Engineer: The target is ubiquitin-related modifier 1 homolog from Caenorhabditis elegans: MSTIPVTIDFSGGAEFLVKAKAQKVQIPADSTLRDVLKFVRDNLVTDVHRINMLLNDDASEVAHGVITLINDTDTGLLLEYDTVIEAGDTITFVSTLHGG

The starting antibody Fv, numbered sequentially along each chain, is: VH: EVQLVESGGGLVQPGGSLRLSCAASGFTFSDSFMNWVRQAPGKGLEWVGEILDKENDYTTHYAESVKGRFTISRDDSKNSLYLQMNSLKTEDTAVYYCARFDNPGVYSPNESDRLSPWGQGTTVTVSS VL: DIVMTQTPLSLSVTPGQPASISCKSSQSLGKNGPNTNLNWVLQKPGQSPQRLIYEASKRDSGVPDRFSGSGSGTDFTLKISRVEAEDVGVYYCMQTFADTTFGQGTKLEIK

This is the structural model for those sequences.
Amino acid sequence: MSTIPVTIDFSGGAEFLVKAKAQKVQIPADSTLRDVLKFVRDNLVTDVHRINMLLNDDASEVAHGVITLINDTDTGLLLEYDTVIEAGDTITFVSTLHGG
Amino acid sequence: EVQLVESGGGLVQPGGSLRLSCAASGFTFSDSFMNWVRQAPGKGLEWVGEILDKENDYTTHYAESVKGRFTISRDDSKNSLYLQMNSLKTEDTAVYYCARFDNPGVYSPNESDRLSPWGQGTTVTVSS
Amino acid sequence: DIVMTQTPLSLSVTPGQPASISCKSSQSLGKNGPNTNLNWVLQKPGQSPQRLIYEASKRDSGVPDRFSGSGSGTDFTLKISRVEAEDVGVYYCMQTFADTTFGQGTKLEIK
Repeated sequence: MSTIPVTIDFSGGAEFLVKAKAQKVQIPADSTLRDVLKFVRDNLVTDVHRINMLLNDDASEVAHGVITLINDTDTGLLLEYDTVIEAGDTITFVSTLHGG
Repeated sequence: EVQLVESGGGLVQPGGSLRLSCAASGFTFSDSFMNWVRQAPGKGLEWVGEILDKENDYTTHYAESVKGRFTISRDDSKNSLYLQMNSLKTEDTAVYYCARFDNPGVYSPNESDRLSPWGQGTTVTVSS
Repeated sequence: DIVMTQTPLSLSVTPGQPASISCKSSQSLGKNGPNTNLNWVLQKPGQSPQRLIYEASKRDSGVPDRFSGSGSGTDFTLKISRVEAEDVGVYYCMQTFADTTFGQGTKLEIK
């Protein structure tokens, strides 16, 4: 299976759900953002009791108040969850609810 | 080659303080999550804590048994890891190891990111 | 904290016979890929710990092929196909998915 290097970042409170706020990982080539959500659920979230602060029940979408960025671009300006991830991309999960 | 060397262990009274050092060589220390692990006499391994890399703001995590008393720090320019131990208790008596573990979420075919060295340990004895 | 439970805690094995050690975690250590954050560590008598297995099933460099790891999610196994005298020591499973925790250790002896 071919893989690509990416960085996955967490901020705005989302970083408390994972071991490290910036993680360099290898994901399958041709992954979409939706595939990244499932990767995050299965491999990066350590606080299983609070996972719904970041992702919906089946990790098909982010939770209310969470924004996704790819290379600092809001994915709403791209293909949203169908956006294909490329090698070297930085994917950021930002919680915007009640930020300090 | 790849090496971690702890130092600074010794005999100290309860309530005292001690600072351990760990010198690293042969791998990229600055990209590593570094750990302290201890082993009380005749007992198993117990994780003490970790310090992440610069990209993760050098965030530290501690076992509950040492939180508030122990502080982990690092100096990437010296390839060095430190453990400051305050308010020592007799149950802190152990051999202390520094170690590199794989970063969470890493999936890489490249061998250079797979090194997991442990030091030889330094002994801390807390006794009146 | 993720609790790691090893069984058995002690093994006495005739040389040349197989050995098997179980490790169960209180929480999944990752799934849907090779990112299983489960390691096996050996501490030989008088020595510091050394890693044998990473990613649940991958042998470190220099580890004999009689050692094999398997499992995923919460259930993991270390097997030694034919125990040799040099294999004596205490075997720990260790997770690095969250704050690192170790199993209780399994002491392997030659009978």

Analyst: Every structure and binding effect here is computed rather than measured.

Engineer: Do H:Asn56Leu, H:Asp57Trp, L:Asn32Tyr and L:Asn35Phe together make it stick better? H: and L: mark the heavy and light chains; unprefixed residues are the target's. H:Asn56 touches Ala20 and hydrogen-bonds to the Lys21 and Ala22 backbone, H:Asp57 salt-bridges Lys21, L:Asn32 hydrogen-bonds to Asp42, and L:Asn35 grazes Phe39.

Analyst: No, predicted binding is far worse, so the starting design remains the baseline. No reliable pose emerges. Losing those polar contacts may be responsible, but no single replacement can be blamed.

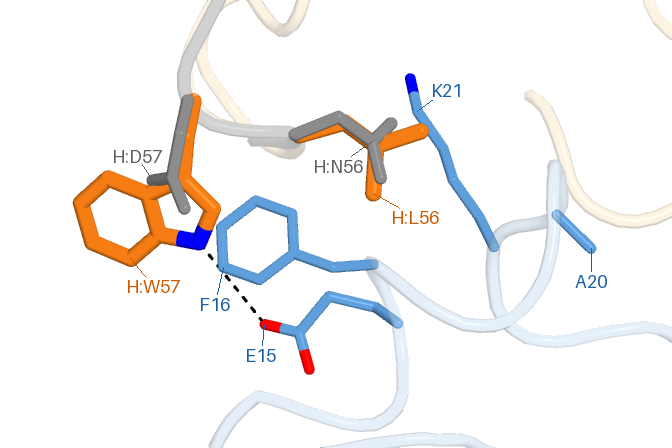
H:Asn56Leu and H:Asp57Trp near Ala20 and Lys21, with old side chains gray, new ones orange and target residues blue. Here and below, any dashes link polar atoms that lie close in one sampled model; the text goes by what most predictions agree on, which may be fewer bonds.

Engineer: If the baseline acquires H:Gly105Phe and L:Gly30Asn, which way does binding move? H:Gly105 skims Gln23, Val25 and Leu44, while L:Gly30 brushes Asp42 and Asn43.

Analyst: Downward, the predictions say. H:Phe105 lies against Lys19, Gln23, Val25 and Leu44, and L:Asn30 hydrogen-bonds to Asn43. However, the light chain loses hydrogen bonds to Lys19 and Thr46, which may outweigh the additions.

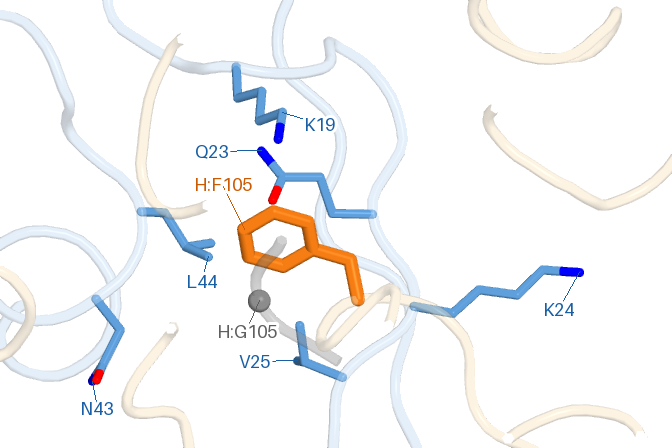
H:Gly105Phe beside Lys19, Gln23, Val25 and Leu44.

Engineer: Is H:Glu55Asp worth synthesizing for tighter binding? The glutamate touches Ala22 and salt-bridges Lys24, but sits near the like-charged Asp9.

Analyst: Probably not; predicted binding looks unchanged. The shorter aspartate hardly reaches Lys21, Ala22 or Lys24, so lost attraction and relieved repulsion may cancel.

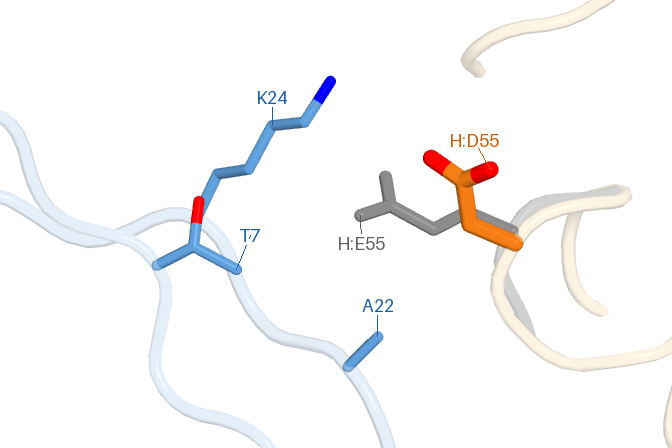
H:Glu55Asp near Ala22 and Lys24.

Engineer: Is L:Asn32Asp, which changes the residue hydrogen-bonded to Asp42, an improvement over the baseline?

Analyst: No, it is predicted to be on par. The aspartate hydrogen-bonds to Asn43 through backbone and side chain, apparently an even trade.

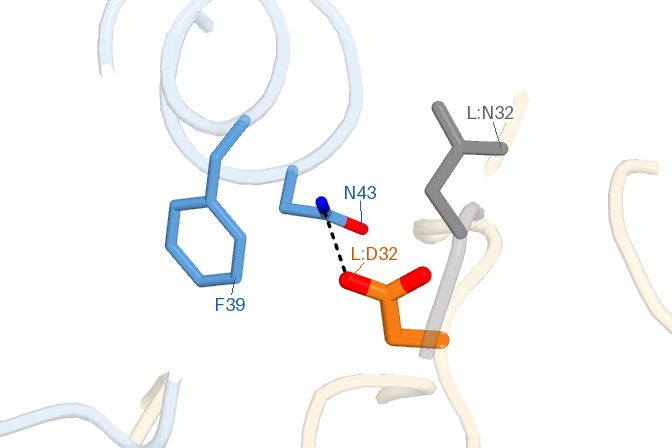
L:Asn32Asp with Phe39 and Asn43.

Engineer: Compare L:Asn35Tyr with the baseline, whose asparagine only grazes Phe39. Which binds more tightly?

Analyst: The tyrosine design, by a slight predicted margin, and it becomes the baseline. It rests against Val25, Phe39 and Asn43 and hydrogen-bonds to the Gln26 backbone. A hydroxyl-tipped ring plausibly suits this partly nonpolar patch, which asparagine scarcely reaches.

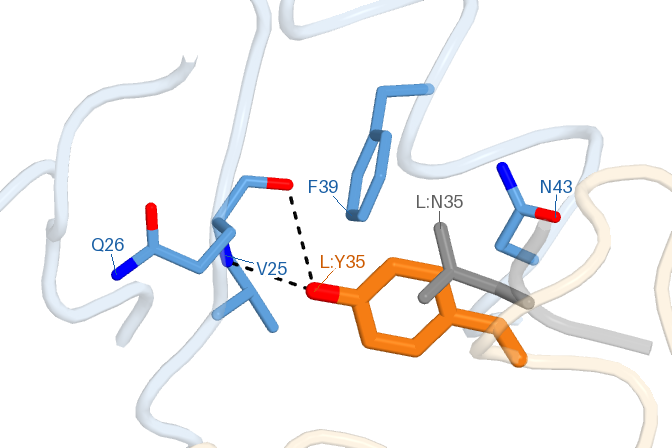
L:Asn35Tyr among Val25, Gln26, Phe39 and Asn43.

Engineer: Is H:Asn103Phe with L:Asn32Asp favourable or unfavourable? H:Asn103 has no lasting target contact, and L:Asn32 now touches Asn43, hydrogen-bonding through its own backbone.

Analyst: Favourable in the predictions, so both join the baseline. H:Phe103 meets Lys19 and Gln23, and L:Asp32 adds a side-chain hydrogen bond to Asn43. The aspartate's earlier neutrality suggests the ring helps, perhaps by covering lysine's hydrocarbon stem, though that comparison uses a different baseline.

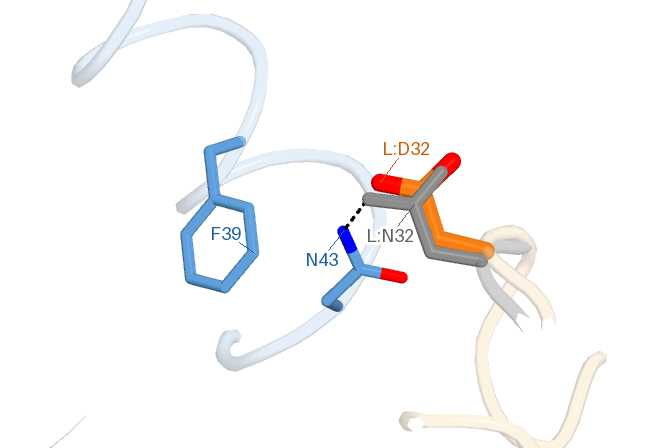
L:Asn32Asp beside Phe39 and Asn43.

Engineer: H:Tyr107 touches Pro5 and shares a backbone hydrogen bond with Lys24. Does H:Tyr107Trp make the binder stick better?

Analyst: No, modelled binding stays roughly where it is. Tryptophan still meets Pro5 and bonds to the Lys24 backbone. It also leans on Lys24, but the larger ring seems to add little.

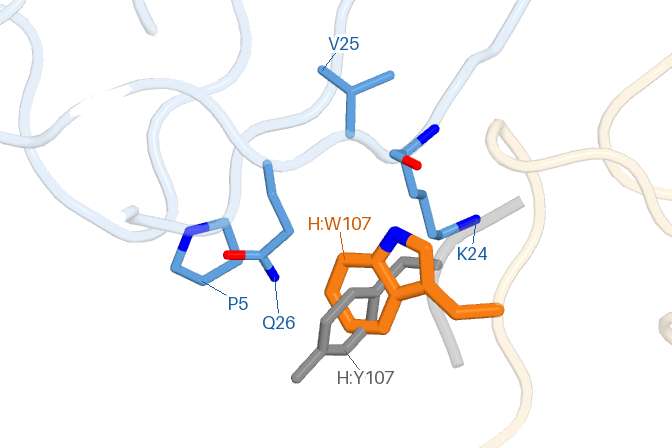
H:Tyr107Trp near Pro5 and Lys24.

Engineer: Suppose the baseline acquires H:Phe33Tyr, H:Leu52Gln, H:Val106Tyr and L:Asn37Gly. H:Phe33 and H:Leu52 touch Ala20, H:Val106 brushes Lys24, and L:Asn37 has no consistent contact. Where does binding move?

Analyst: Upward, as modelled, and all four carry forward. H:Tyr33 covers Lys19 and Ala20, and H:Gln52 hydrogen-bonds to the Lys19 backbone, while the other two make no stable contact. Satisfying a polar backbone group may help, but no replacement is isolated.

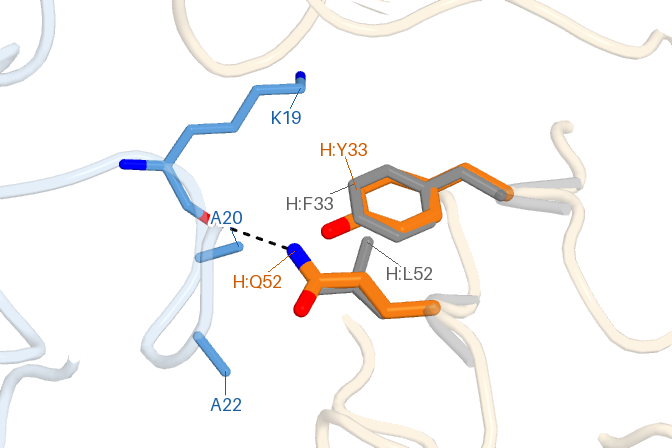
H:Phe33Tyr and H:Leu52Gln around Lys19 and Ala20.

Engineer: Is L:Asp32Leu worth making for tighter binding? The aspartate sits against Asn43, bonding through backbone and side chain.

Analyst: No, it is expected to bind worse. Leucine touches Phe39 and Asn43 and keeps the backbone bond, but its side chain cannot hydrogen-bond. Nonpolar contact appears a poor substitute here.

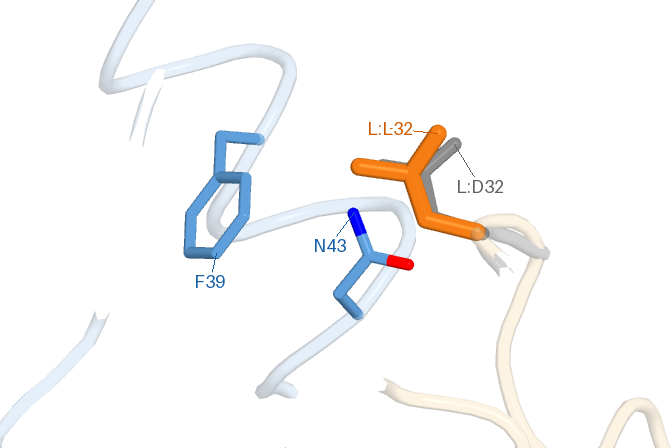
L:Asp32Leu next to Phe39 and Asn43.

Engineer: Is L:Lys31Arg an improvement? The lysine lies against Asp42 and salt-bridges it, while its backbone bonds to Asp42 and Asn43.

Analyst: No, computed binding is on par. Arginine keeps the packing and backbone bonds without the salt bridge, suggesting that bridge is dispensable.

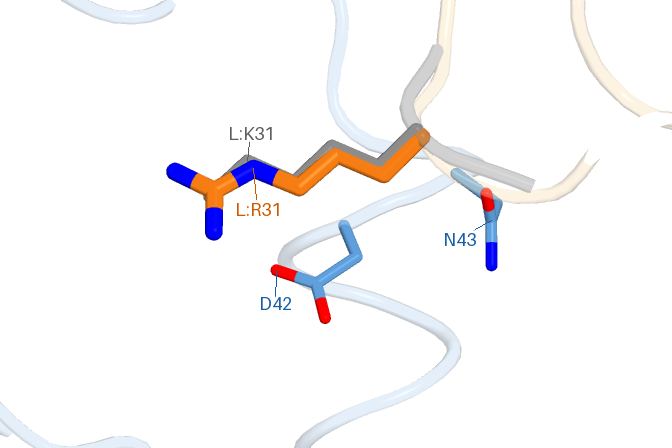
L:Lys31Arg beside Asp42 and Asn43.

Engineer: Which binds more tightly, the baseline or a design with H:Gln52Leu, H:Glu55Asp, L:Asp32Phe and L:Tyr35Ile? Currently H:Gln52 bonds to the Lys19 backbone, H:Glu55 meets Ala22 and Lys24, L:Asp32 bonds to Asn43, and L:Tyr35 engages Val25, Gln26, Phe39 and Asn43.

Analyst: The baseline, by a large predicted margin. The pose shifts: L:Phe32 lands on Arg41, Val48 and Ile51, and L:Ile35 retains only Asn43. H:Leu52 touches Ala20, and H:Asp55 salt-bridges Lys24. Lost hydrogen bonds plausibly contribute, though the replacements' effects are entangled.

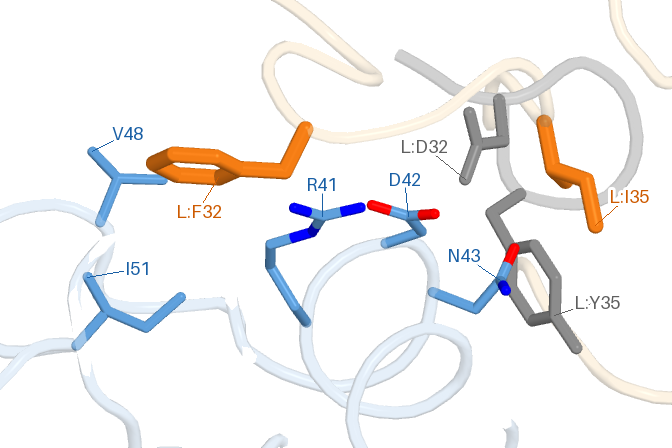
L:Asp32Phe and L:Tyr35Ile with Arg41, Asn43, Val48 and Ile51.

Engineer: State whether L:Lys31Asp is favourable or unfavourable. That lysine pairs with Asp42, and its backbone bonds to Asp42 and Asn43.

Analyst: Unfavourable, by prediction. Aspartate still touches both but puts negative charge beside Asp42, and neighbouring L:Asp32 loses its hold on Asn43. Since arginine is tolerated without a salt bridge, repulsion is the likelier cause.

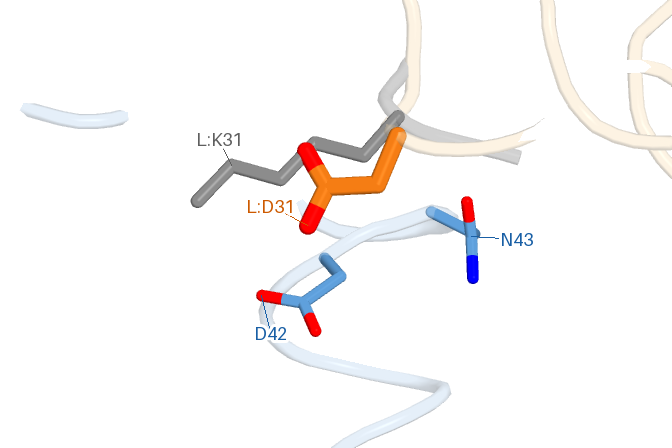
L:Lys31Asp near Asp42 and Asn43.

Engineer: Does H:Tyr33Val, replacing the ring over Lys19 and Ala20, make the binder stick better?

Analyst: No, predicted binding stays about level. Valine makes no lasting contact, but H:Phe103 picks up Ala20 and H:Gly105 gains a backbone bond to Lys24, which may compensate.

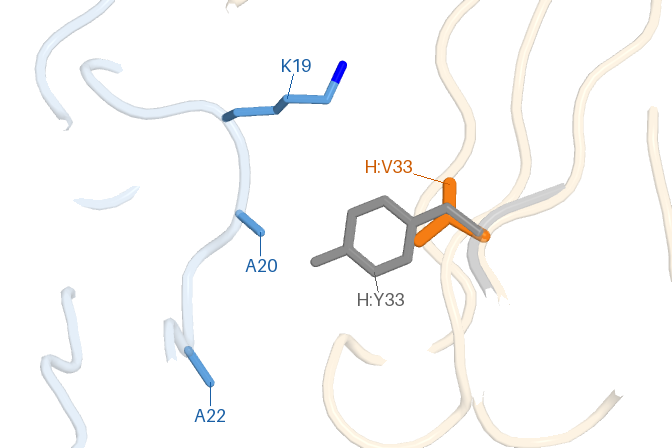
H:Tyr33Val by Lys19 and Ala20.

Engineer: If the baseline acquires just L:Asp32Phe and L:Tyr35Ile, where does binding go? Both old residues touch Asn43, and the tyrosine also reaches Val25, Gln26 and Phe39.

Analyst: Sharply downward in the predictions. L:Phe32 meets Met1, Thr3, Ile27, Pro28 and Phe39 but lacks the side-chain bond to Asn43, while L:Ile35 loses Val25 and Gln26. This pair suffices for a large loss without the heavy-chain replacements, probably because nonpolar contact cannot replace the original fit and hydrogen bonds.

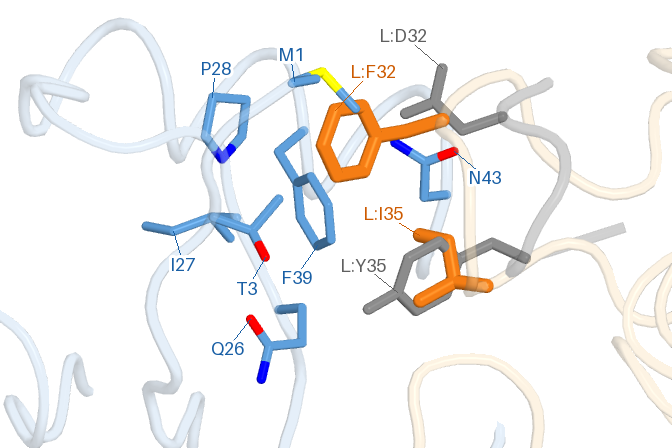
L:Asp32Phe and L:Tyr35Ile near Gln26, Ile27, Pro28, Phe39 and Asn43.

Engineer: Is H:Ser112Asp with L:Ala98Ser worth synthesizing? H:Ser112 has no stable contact; L:Ala98 touches Thr46, and its backbone bonds to Lys19.

Analyst: Probably not; computed binding looks unchanged. H:Asp112 finds no steady partner and L:Ser98 repeats alanine's contacts, so the new polar groups seem to contribute little.

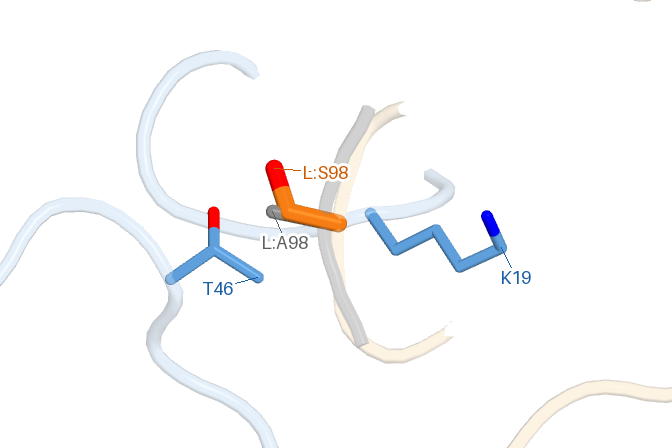
L:Ala98Ser with Lys19 and Thr46.

Engineer: Which design is best overall?

Analyst: The one carrying H:Phe33Tyr, H:Leu52Gln, H:Asn103Phe, H:Val106Tyr, L:Asn32Asp, L:Asn35Tyr and L:Asn37Gly, predicted to bind far better than the start, with a confidently modelled interface: VH: EVQLVESGGGLVQPGGSLRLSCAASGFTFSDSYMNWVRQAPGKGLEWVGEIQDKENDYTTHYAESVKGRFTISRDDSKNSLYLQMNSLKTEDTAVYYCARFDFPGYYSPNESDRLSPWGQGTTVTVSS VL: DIVMTQTPLSLSVTPGQPASISCKSSQSLGKDGPYTGLNWVLQKPGQSPQRLIYEASKRDSGVPDRFSGSGSGTDFTLKISRVEAEDVGVYYCMQTFADTTFGQGTKLEIK

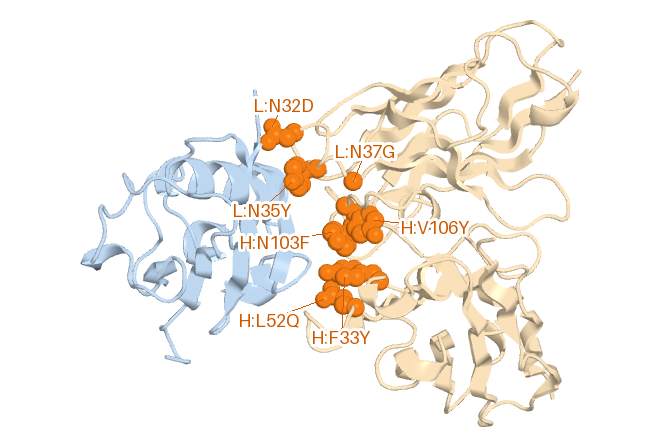
The whole complex, with the target pale blue, the binder pale orange and side chains differing from the start as orange spheres.

Engineer: What does this target want from a binder?

Analyst: Along the helix bearing Phe39, Asp42 and Asn43, the predictions favour lysine or arginine at L:31, a small hydrogen-bonding residue at L:32, and tyrosine at L:35. Nearby, L:Phe97 covers Asn43, Val45 and Thr46.

Around Lys19 through Lys24, they favour acids facing the lysines, as H:Glu50, H:Glu55 and H:Asp57 do, and amides bonding to the target backbone, as H:Gln52 and H:Asn56 do. Lys19 also receives the H:Phe103 ring and backbone bonds from L:Thr96 and L:Ala98. Most of these roles are inferred from contacts or grouped replacements, while H:33, H:55 and H:107 each tolerate an individual change.

The predictions argue against an acid at L:31, leucine at L:32, and trading several hydrogen-bonding side chains for hydrophobic ones, even where new contacts appear.